Engineer: The target is a bacterial ribosome hibernation promoting factor: MRVTFTARHFKASEQLRQYAENEVKKLKKFFDGIVDCDVILTKQRANCTVEITINVHNSVLPVKETSDDFFKSIDLAVEKMERQLKKYKEKLRGHPRKKLSESIPIVKEEKEKIEQI

The starting binder is an antibody Fv: VH: EVQLVESGAEVVKPGASVKMSCKASGYDFTDFFMHWIKQTPGQGLEWIGAIYPDNDDTSYTQKFKVKATLTSDKSSSTAYMQLSSLTSEDSAVYFCARTHEDSSSIMQYWGQGTSVTVSS VL: DIVMTQSPASLTVSLGQRATISCRASKSVRLLKTNYLHWYQQRPGQPPKLLIYLAKFLNSGVPARFNGSGSGTDFTLNIHPVEEEDAATYYCQHSVSSSFTFGSGTKLEIK

This is the structural model for those sequences.
């Protein structure tokens, strides 16, 4: 699993970078089909925003969490991504209703929009 | 090189007010909370409150809501604390502290302290 | 309204040995996976200096002989090997709520 880390508008500590990478690498325990994981941290005034985007087999799963602390925002985002991965895994196994319009990747455009900021 | 330089020692009478300063340098003053902490000799540390200079948003411990007023001046990169209605319990060293890059609740850089002595 | 209790109030440790300082919170200072507990060193006549944040991360420039551990309500600062410059008062502090409470301090003396 390839992890990229980007800090925007602040200088992230090495401890923060390592924390983010280690926590997202644990997500492979919930789904072994993860290809890439992009982690973007953005500081805007007092807001510490974490965006995690996971690429899995032609799908993109984004989460976004904001708080006053990057460690808190990482913890929230990882927790939310665990739930998204479990839902994705269940859709692959149990209900391939071929209403695959509902299983289409959540948003490529949001990943690219975030990177453009 | 982040630096916080606080104003000099004050000797004041009971019932008066005092206003102390914390001049910041080496970073963008508006990007970080500034915290204020009281240290009584032999007693330890008490958090007073914090100000966010970008918008002057403030937070105070209940004990200090009436006693302390936090302000800032963006043009001089200076945070201020005014203490009112001084009593002997207000005699202490007062520190300003700037937060860590990663969290607004972690006090990474500290000023040298301002000593306030309230004498009758 | 989380009370921070430090022990011991003071200790004397021989040069090169281990100093162990405890901090106990009256309520958990853990949010999700992260413990909002920090350690400061204050030498006489100086401001406090951040040593360890979030229970275990060393602040920039802090020697590796300082080590923080613990979770929830019980935390420990270890200094090994103790050096002469470590003579100071050590404070724990939580930041899990809008009230940032400090412990009462532990004075470390060498020899």
């Amino acid at each position: 699993m390839r992890v990229t880390f980007t800090a925007r508008h602040f200088k992230a500590s090495e401890q923060l970078r390592q924390y983010a990478e280690n926590e997202v690498k644990k997500l492979k325990k919930f789904f072994d089909g993860i290809v890439d994981c992009d982690v973007i941290l953005t500081k805007q005034r007092a807001n510490c925003t974490v965006e995690i985007t996971i690429n899995v087999h032609n799908s993109v799963l984004p989460v976004k969490e904001t708080s006053d602390d990057f460690f808190k925002s990482i913890d929230l985002a990882v927790e939310k991504m665990e739930r998204q991965l479990k839902k994705y895994k269940e859709k692959l196994r149990g209900h391939p209703r071929k209403k695959l319009s509902e299983s289409i990747p959540i948003v490529k455009e949001e990943k690219e929009k975030i990177e453009q900021i | 090189e982040v630096q916080l330089v606080e104003s000099g020692a004050e000797v004041v009478k009971p019932g008066a007010s005092v206003k102390m300063s914390c001049k910041a340098s080496g970073y963008d003053f508006t990007d970080f909370f500034m915290h204020w902490i009281k240290q009584t000799p032999g007693q330890g540390l008490e958090w007073i409150g914090a100000i966010y200079p970008d918008n002057d948003d403030t937070s105070y411990t209940q004990k200090f809501k009436v006693k302390a007023t936090l302000t800032s001046d963006k043009s001089s990169s200076t945070a201020y604390m005014q203490l009112s209605s001084l009593t002997s319990e207000d005699s202490a060293v007062y520190f300003c502290a700037r937060t860590h890059e990663d969290s607004s609740s972690i006090m990474q850089y500290w000023g040298q302290g301002t000593s306030v002595t309230v004498s009758s | 309204d989380i009370v921070m209790t430090q022990s011991p109030a003071s200790l004397t440790v021989s040069l090169g040995q281990r100093a162990t300082i405890s901090c106990r919170a009256s309520k958990s200072v853990r949010l999700l996976k992260t413990n909002y507990l920090h350690w400061y060193q204050q030498r006489p006549g100086q401001p406090p200096k951040l040593l360890i944040y979030l229970a275990k991360f060393l602040n920039s420039g802090v020697p590796a002989r300082f080590n923080g551990s613990g979770s929830g309500t019980d935390f420990t600062l270890n200094i090994h090997p103790v050096e002469e410059e470590d003579a100071a008062t050590y404070y724990c502090q939580h930041s899990v709520s809008s009230s940032f409470t400090f412990g009462s301090g532990t004075k470390l003396e060498i020899k």

Where do they meet?

Analyst: The heavy chain reaches target loop residues S13, R45, A46, D68 and D69, and K43 on a strand. The light chain lies mainly against a helical surface that includes Q15, Y19, E23, F71, K72, D75 and L76. Binder residues carry H: or L:, target residues have no prefix, and numbering runs sequentially along each chain. Every structure and outcome here is a computed prediction, with no laboratory measurement behind it. Each variant is compared with its parent, the best design up to that point.

Engineer: L:L32, in CDR-L1, rests against D75 and L76. Is L:L32F an upgrade or a downgrade?

Analyst: A large predicted downgrade. No reliable binding pose emerges, so there are no new contacts to read. A rigid ring may fit this helical surface less well than leucine.

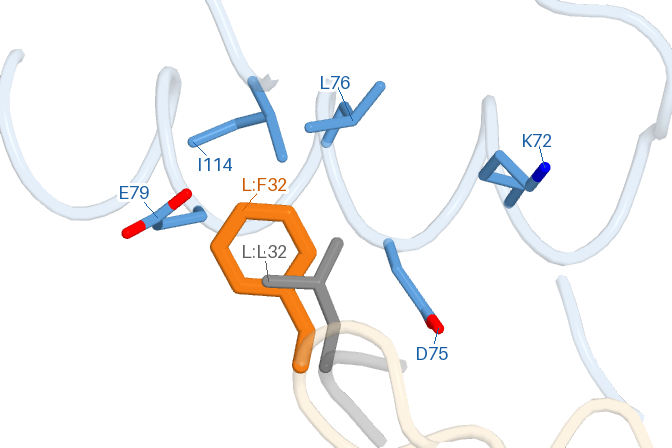
L:L32F near D75, L76 and E79, with the old side chain gray, the new one orange and target residues blue. In every panel, a dashed line is a polar contact in that particular model; the text follows the consensus of the predictions, so the two can differ.

Engineer: H:D102, in CDR-H3, hydrogen-bonds to S13 and the F70 backbone and lies against L16 and F71. L:F57, in CDR-L2, covers Q15 and F71. How does H:D102V+L:F57Q affect recognition?

Analyst: Predicted recognition suffers badly, and the binder's placement becomes uncertain. Valine cannot make side-chain hydrogen bonds and glutamine lacks the ring, so either change could be responsible.

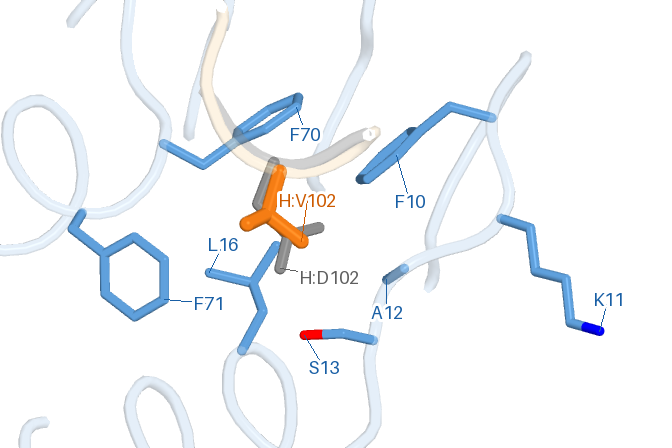
H:D102V near S13, L16, F70 and F71, with the variant laid onto the parent's pose.

Engineer: H:S105, in CDR-H3, only grazes D69. Does H:S105N bind less or more avidly than the parent?

Analyst: More avidly, by prediction, and it becomes the parent. Asparagine hydrogen-bonds to D68, probably thanks to its longer reach. Next door, H:S104 now bonds to the D68 backbone through its own backbone.

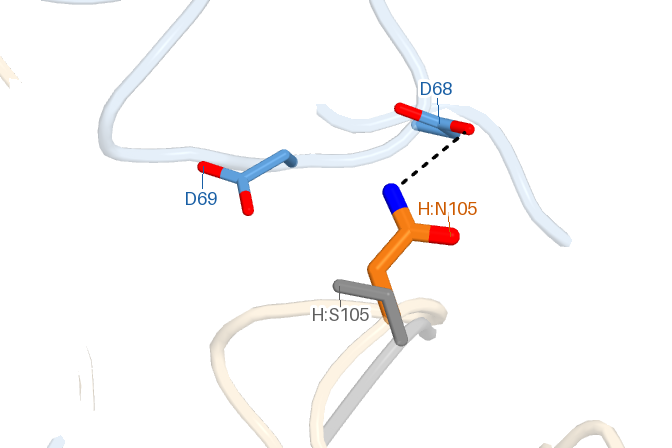
H:S105N beside D68 and D69.

Engineer: H:F33, in CDR-H1, sits against A46. Upgrade or downgrade for H:F33E?

Analyst: A predicted downgrade. Glutamate hardly reaches A46, although L:L31 picks up contact with K72. An alanine methyl presumably suits a nonpolar ring better than a carboxylate.

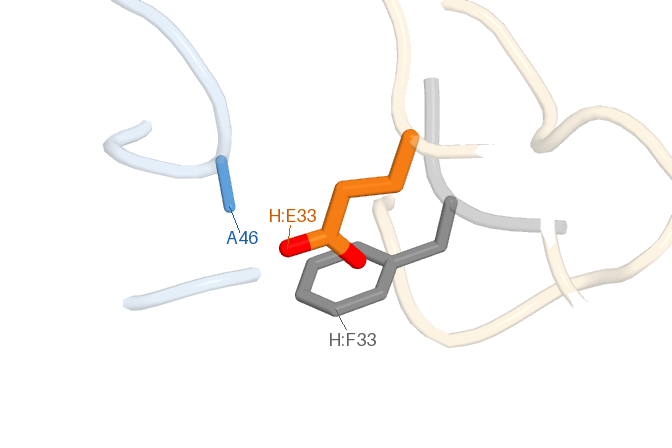
H:F33E beside A46.

Engineer: L:T34, in CDR-L1, hydrogen-bonds to Y19 and D75. What does L:T34Y do to recognition?

Analyst: It suffers greatly in the prediction, with no dependable pose. Tyrosine may be too bulky for the space by Y19, F71 and D75.

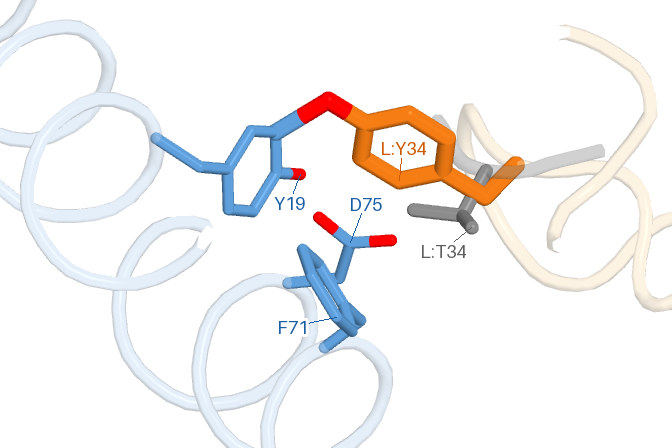
L:T34Y among Y19, F71 and D75.

Engineer: In CDR-H3, H:S103 touches and hydrogen-bonds to D69, while H:N105 bonds to D68. Is H:S103R+H:N105F less or more avid?

Analyst: Far less avid, as modelled, and the complex has no well-defined arrangement. Two small polar side chains become large ones, which may crowd the acidic loop, but their effects cannot be separated.

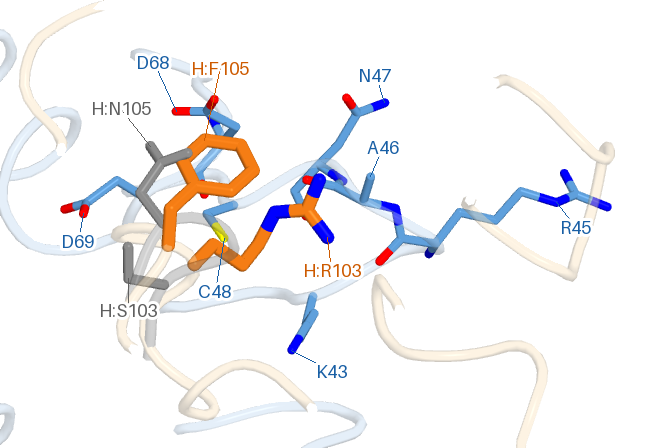
H:S103R+H:N105F near D68 and D69, with the variant laid onto the parent's pose.

Engineer: Back to L:L32, against D75 and L76. Is L:L32H an upgrade or a downgrade?

Analyst: A predicted downgrade, milder than with phenylalanine. Histidine keeps both contacts and hydrogen-bonds to E79, and L:L31 meets K72, but H:N105 loses its bond to D68. With both rings faring worse, leucine's shape may matter more than an added hydrogen bond.

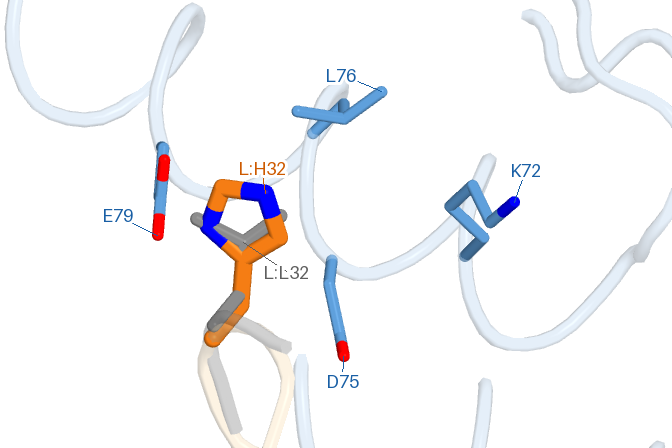
L:L32H near D75, L76 and E79.

Engineer: L:Y36, in CDR-L1, leans on D69 and hydrogen-bonds to it and to the K72 backbone. How does recognition respond to L:Y36H?

Analyst: It is predicted to suffer. Histidine touches K72 but loses those hydrogen bonds, probably because it is too short to stand in for the tyrosine hydroxyl. A new contact between L:L31 and I117 does not make up for it.

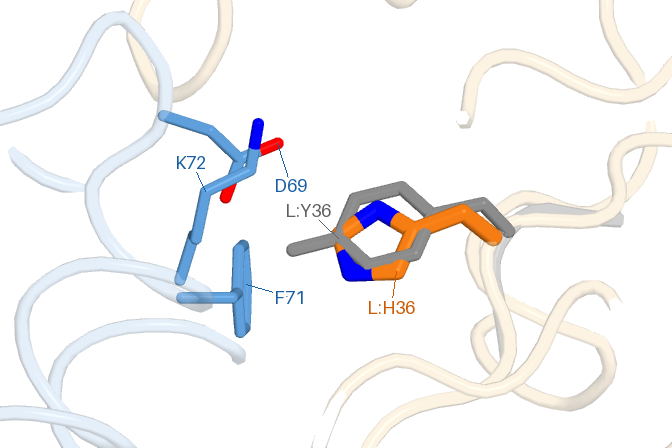
L:Y36H near D69, F71 and K72.

Engineer: The framework residue L:Y53 lies against F71. Does L:Y53L bind less or more avidly?

Analyst: Much less avidly, by prediction. Leucine only brushes Q15 and F71. L:L31 gains contact with K72, but L:K33 loses a backbone bond to D75 and a salt bridge to E82, and L:Y36 loses its bond to D69. The ring may help seat the whole light chain.

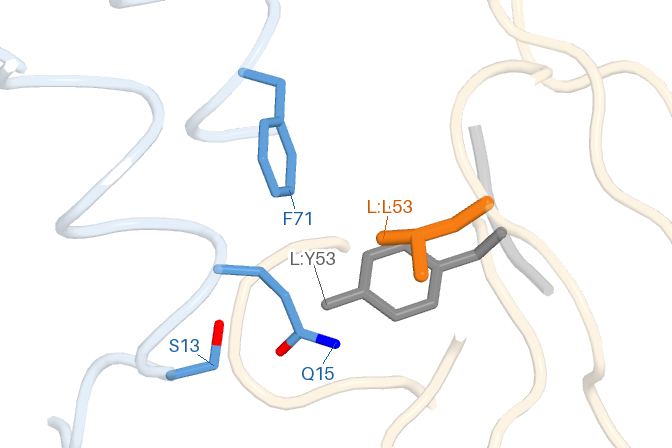
L:Y53L near S13, Q15 and F71.

Engineer: H:S104, in CDR-H3, makes a backbone-to-backbone hydrogen bond with D68. Is H:S104W an upgrade or a downgrade?

Analyst: A predicted downgrade. Tryptophan lies against A46 and D68 and bonds to the A46 backbone, but the backbone pairing with D68 goes. That pairing may be worth more than the extra surface covered.

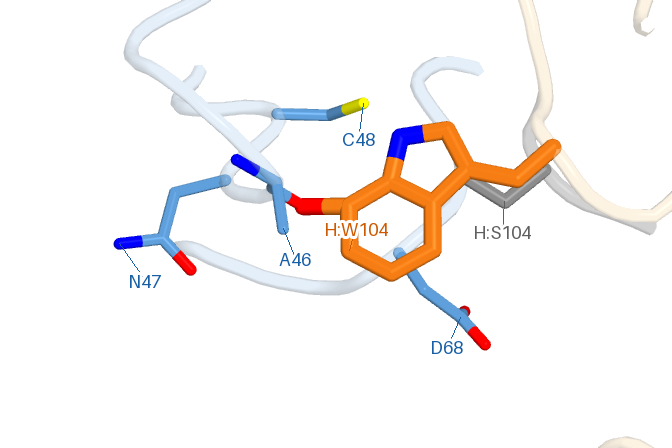
H:S104W near A46 and D68.

Engineer: L:T34 still hydrogen-bonds to Y19 and D75. What is the effect of L:T34L on recognition?

Analyst: Predicted recognition improves, making this the new parent. Leucine gives up those bonds and nestles against Y19 and F71. L:L31 gains contact with K72, while H:D102 loses its bond to the S13 backbone. A medium aliphatic side chain seems to suit this aromatic patch, where tyrosine is probably too large.

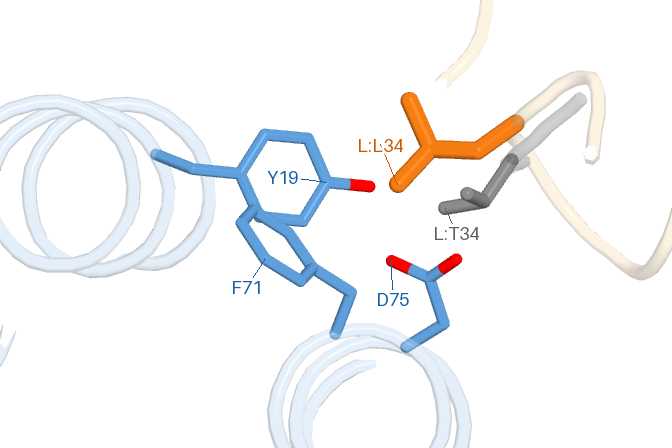
L:T34L among Y19, F71 and D75.

Engineer: L:L54, in CDR-L2, also touches F71. Is L:L54Y less or more avid than the parent?

Analyst: Less avid, as computed. Tyrosine keeps F71 and hydrogen-bonds to D69, but L:Y36 loses its own bond there. L:L34 gains contact with D75, while L:K33 loses its packing on that residue and L:L31 leaves K72. The larger side chain appears to disturb its neighbours.

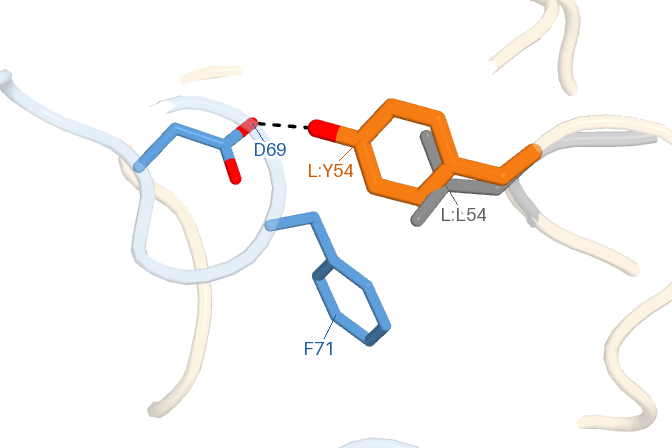
L:L54Y near D69 and F71, with the parent laid onto the new pose.

Engineer: H:D54, in CDR-H2, lies against R45 and forms a salt bridge with it. H:N105 hydrogen-bonds to D68. Upgrade or downgrade for H:D54Y+H:N105R?

Analyst: A predicted upgrade, and both changes carry forward. Tyrosine stays against R45 without the salt bridge. Arginine lies along D68 and D69 and forms a salt bridge with D68, despite the like charge of K72 nearby. Aromatic rings often sit well on arginine, and a positive charge suits an acidic loop, but neither change can take the credit alone.

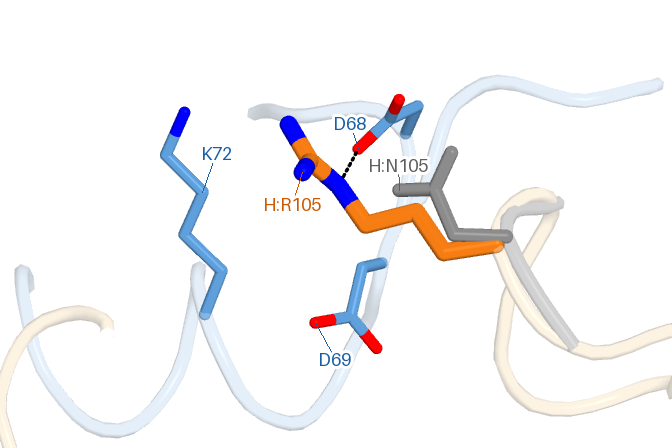
H:N105R near D68, D69 and K72.

Engineer: H:E101, in CDR-H3, hydrogen-bonds through its backbone to K43, and L:L54 touches F71. How does H:E101V+L:L54W affect recognition?

Analyst: Predicted recognition suffers severely, and the binder shifts. Valine makes only glancing contact with F10 and K43, while tryptophan covers Q15 and F71. CDR-H3 gains contacts with F10 and S13, but H:D31 leaves R45, H:F33 leaves A46, and H:Y52 loses its bond to the A46 backbone. Bulk at L:54 may contribute, as with tyrosine, though the valine could too.

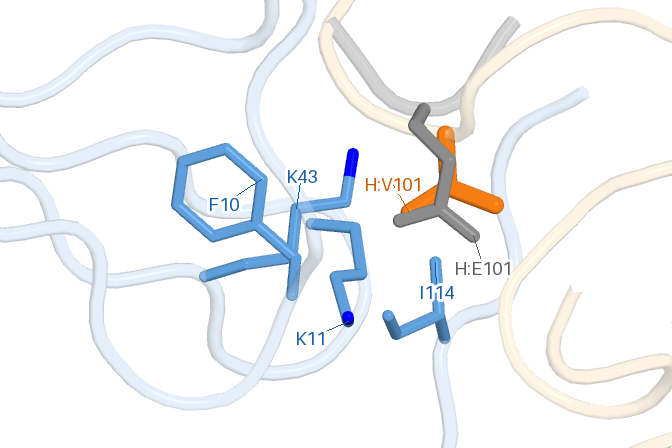
H:E101V near F10, K11 and K43.

Engineer: H:S103 touches and hydrogen-bonds to D69, and the backbone of L:L58, in CDR-L2, bonds to Q15. Does H:S103H+L:L58F bind less or more avidly?

Analyst: Far less avidly, by prediction. Phenylalanine keeps the backbone bond, while histidine touches D69 without bonding to it. H:S104 gains a hydrogen bond to D68, but it and H:R105 both lose packing there. Crowding at H:103 is plausible, although this variant does not isolate it.

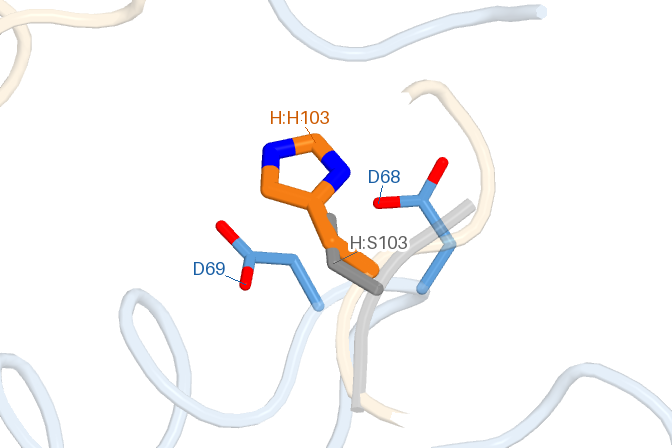
H:S103H beside D68 and D69.

Engineer: H:Y52, in CDR-H2, rests on A46 and hydrogen-bonds to its backbone. Is H:Y52F an upgrade or a downgrade?

Analyst: Neither; it is predicted to be a sideways move, so the parent keeps tyrosine. Phenylalanine loses the bond but lies against R45 and A46, suggesting that the ring matters more than the hydroxyl.

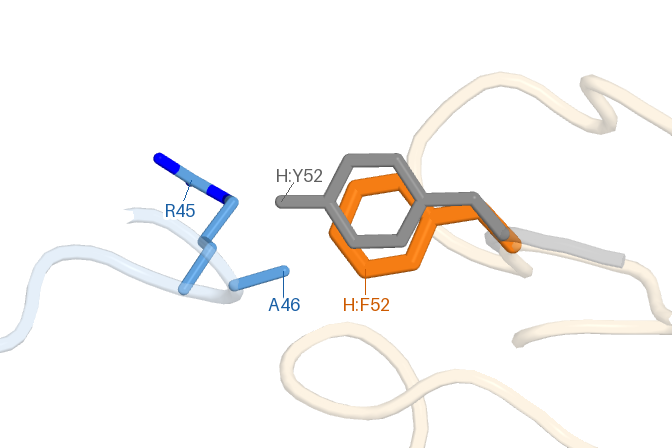
H:Y52F beside R45 and A46.

Engineer: H:F33 sits against A46 and H:Y54 against R45. What does H:F33I+H:Y54Q do to recognition?

Analyst: It suffers in the prediction. Glutamine still contacts R45, but isoleucine scarcely reaches A46. That echoes the glutamate at H:33, though losing either ring could account for the decline.

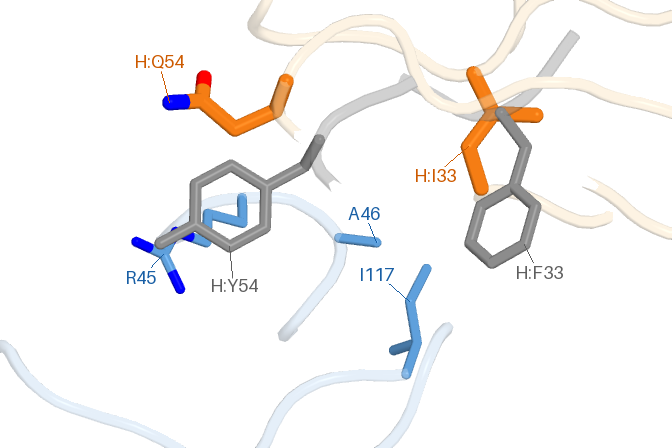
H:F33I+H:Y54Q near R45 and A46.

Engineer: Which design comes out best overall?

Analyst: The one carrying H:D54Y+H:S105R+L:T34L, with H:105 reached by way of asparagine. It is predicted to bind far better than the start, and its interface is modelled with confidence.

Its sequence is: VH: EVQLVESGAEVVKPGASVKMSCKASGYDFTDFFMHWIKQTPGQGLEWIGAIYPYNDDTSYTQKFKVKATLTSDKSSSTAYMQLSSLTSEDSAVYFCARTHEDSSRIMQYWGQGTSVTVSS VL: DIVMTQSPASLTVSLGQRATISCRASKSVRLLKLNYLHWYQQRPGQPPKLLIYLAKFLNSGVPARFNGSGSGTDFTLNIHPVEEEDAATYYCQHSVSSSFTFGSGTKLEIK

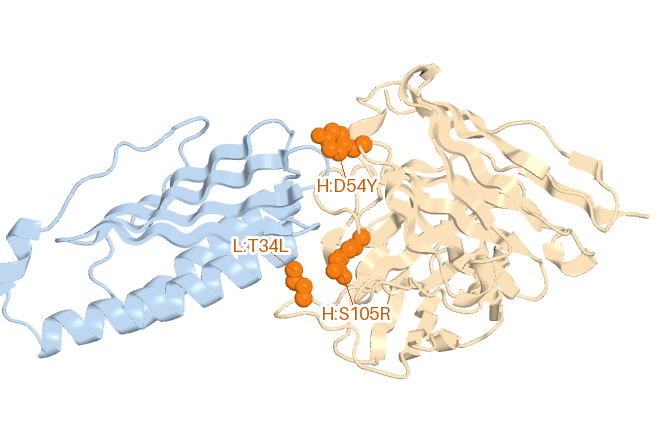
The final complex, with the target pale blue, the binder pale orange and the side chains that differ from the start as orange spheres.

Engineer: So what does this target want from a binder?

Analyst: Around F71 and Y19, the predictions favor closely fitted nonpolar cover: leucines at L:34 and L:54 and the ring of L:Y53, with L:F57 alongside. They also favor leucine at L:32, against D75 and L76.

At D68 and D69, they favor polar partners with the right reach. That means tyrosine at L:36, serine at H:104 and a side chain longer than serine at H:105, either asparagine or, in combination with H:Y54, arginine. The best design also keeps H:S103 on D69, H:D102 on S13 and F70, and the H:E101 backbone on K43, though these are changed only in pairs.

Over R45 and A46, they favor aromatic rings: phenylalanine at H:33 and either tyrosine or phenylalanine at H:52, with tyrosine at H:54 as part of the best combination.

They argue against rings at L:32, L:34 and L:54, tryptophan at H:104, and shorter replacements for L:Y36 or L:Y53. A new hydrogen bond is no guarantee of better predicted binding, particularly when it comes at the cost of an existing one to D68 or D69.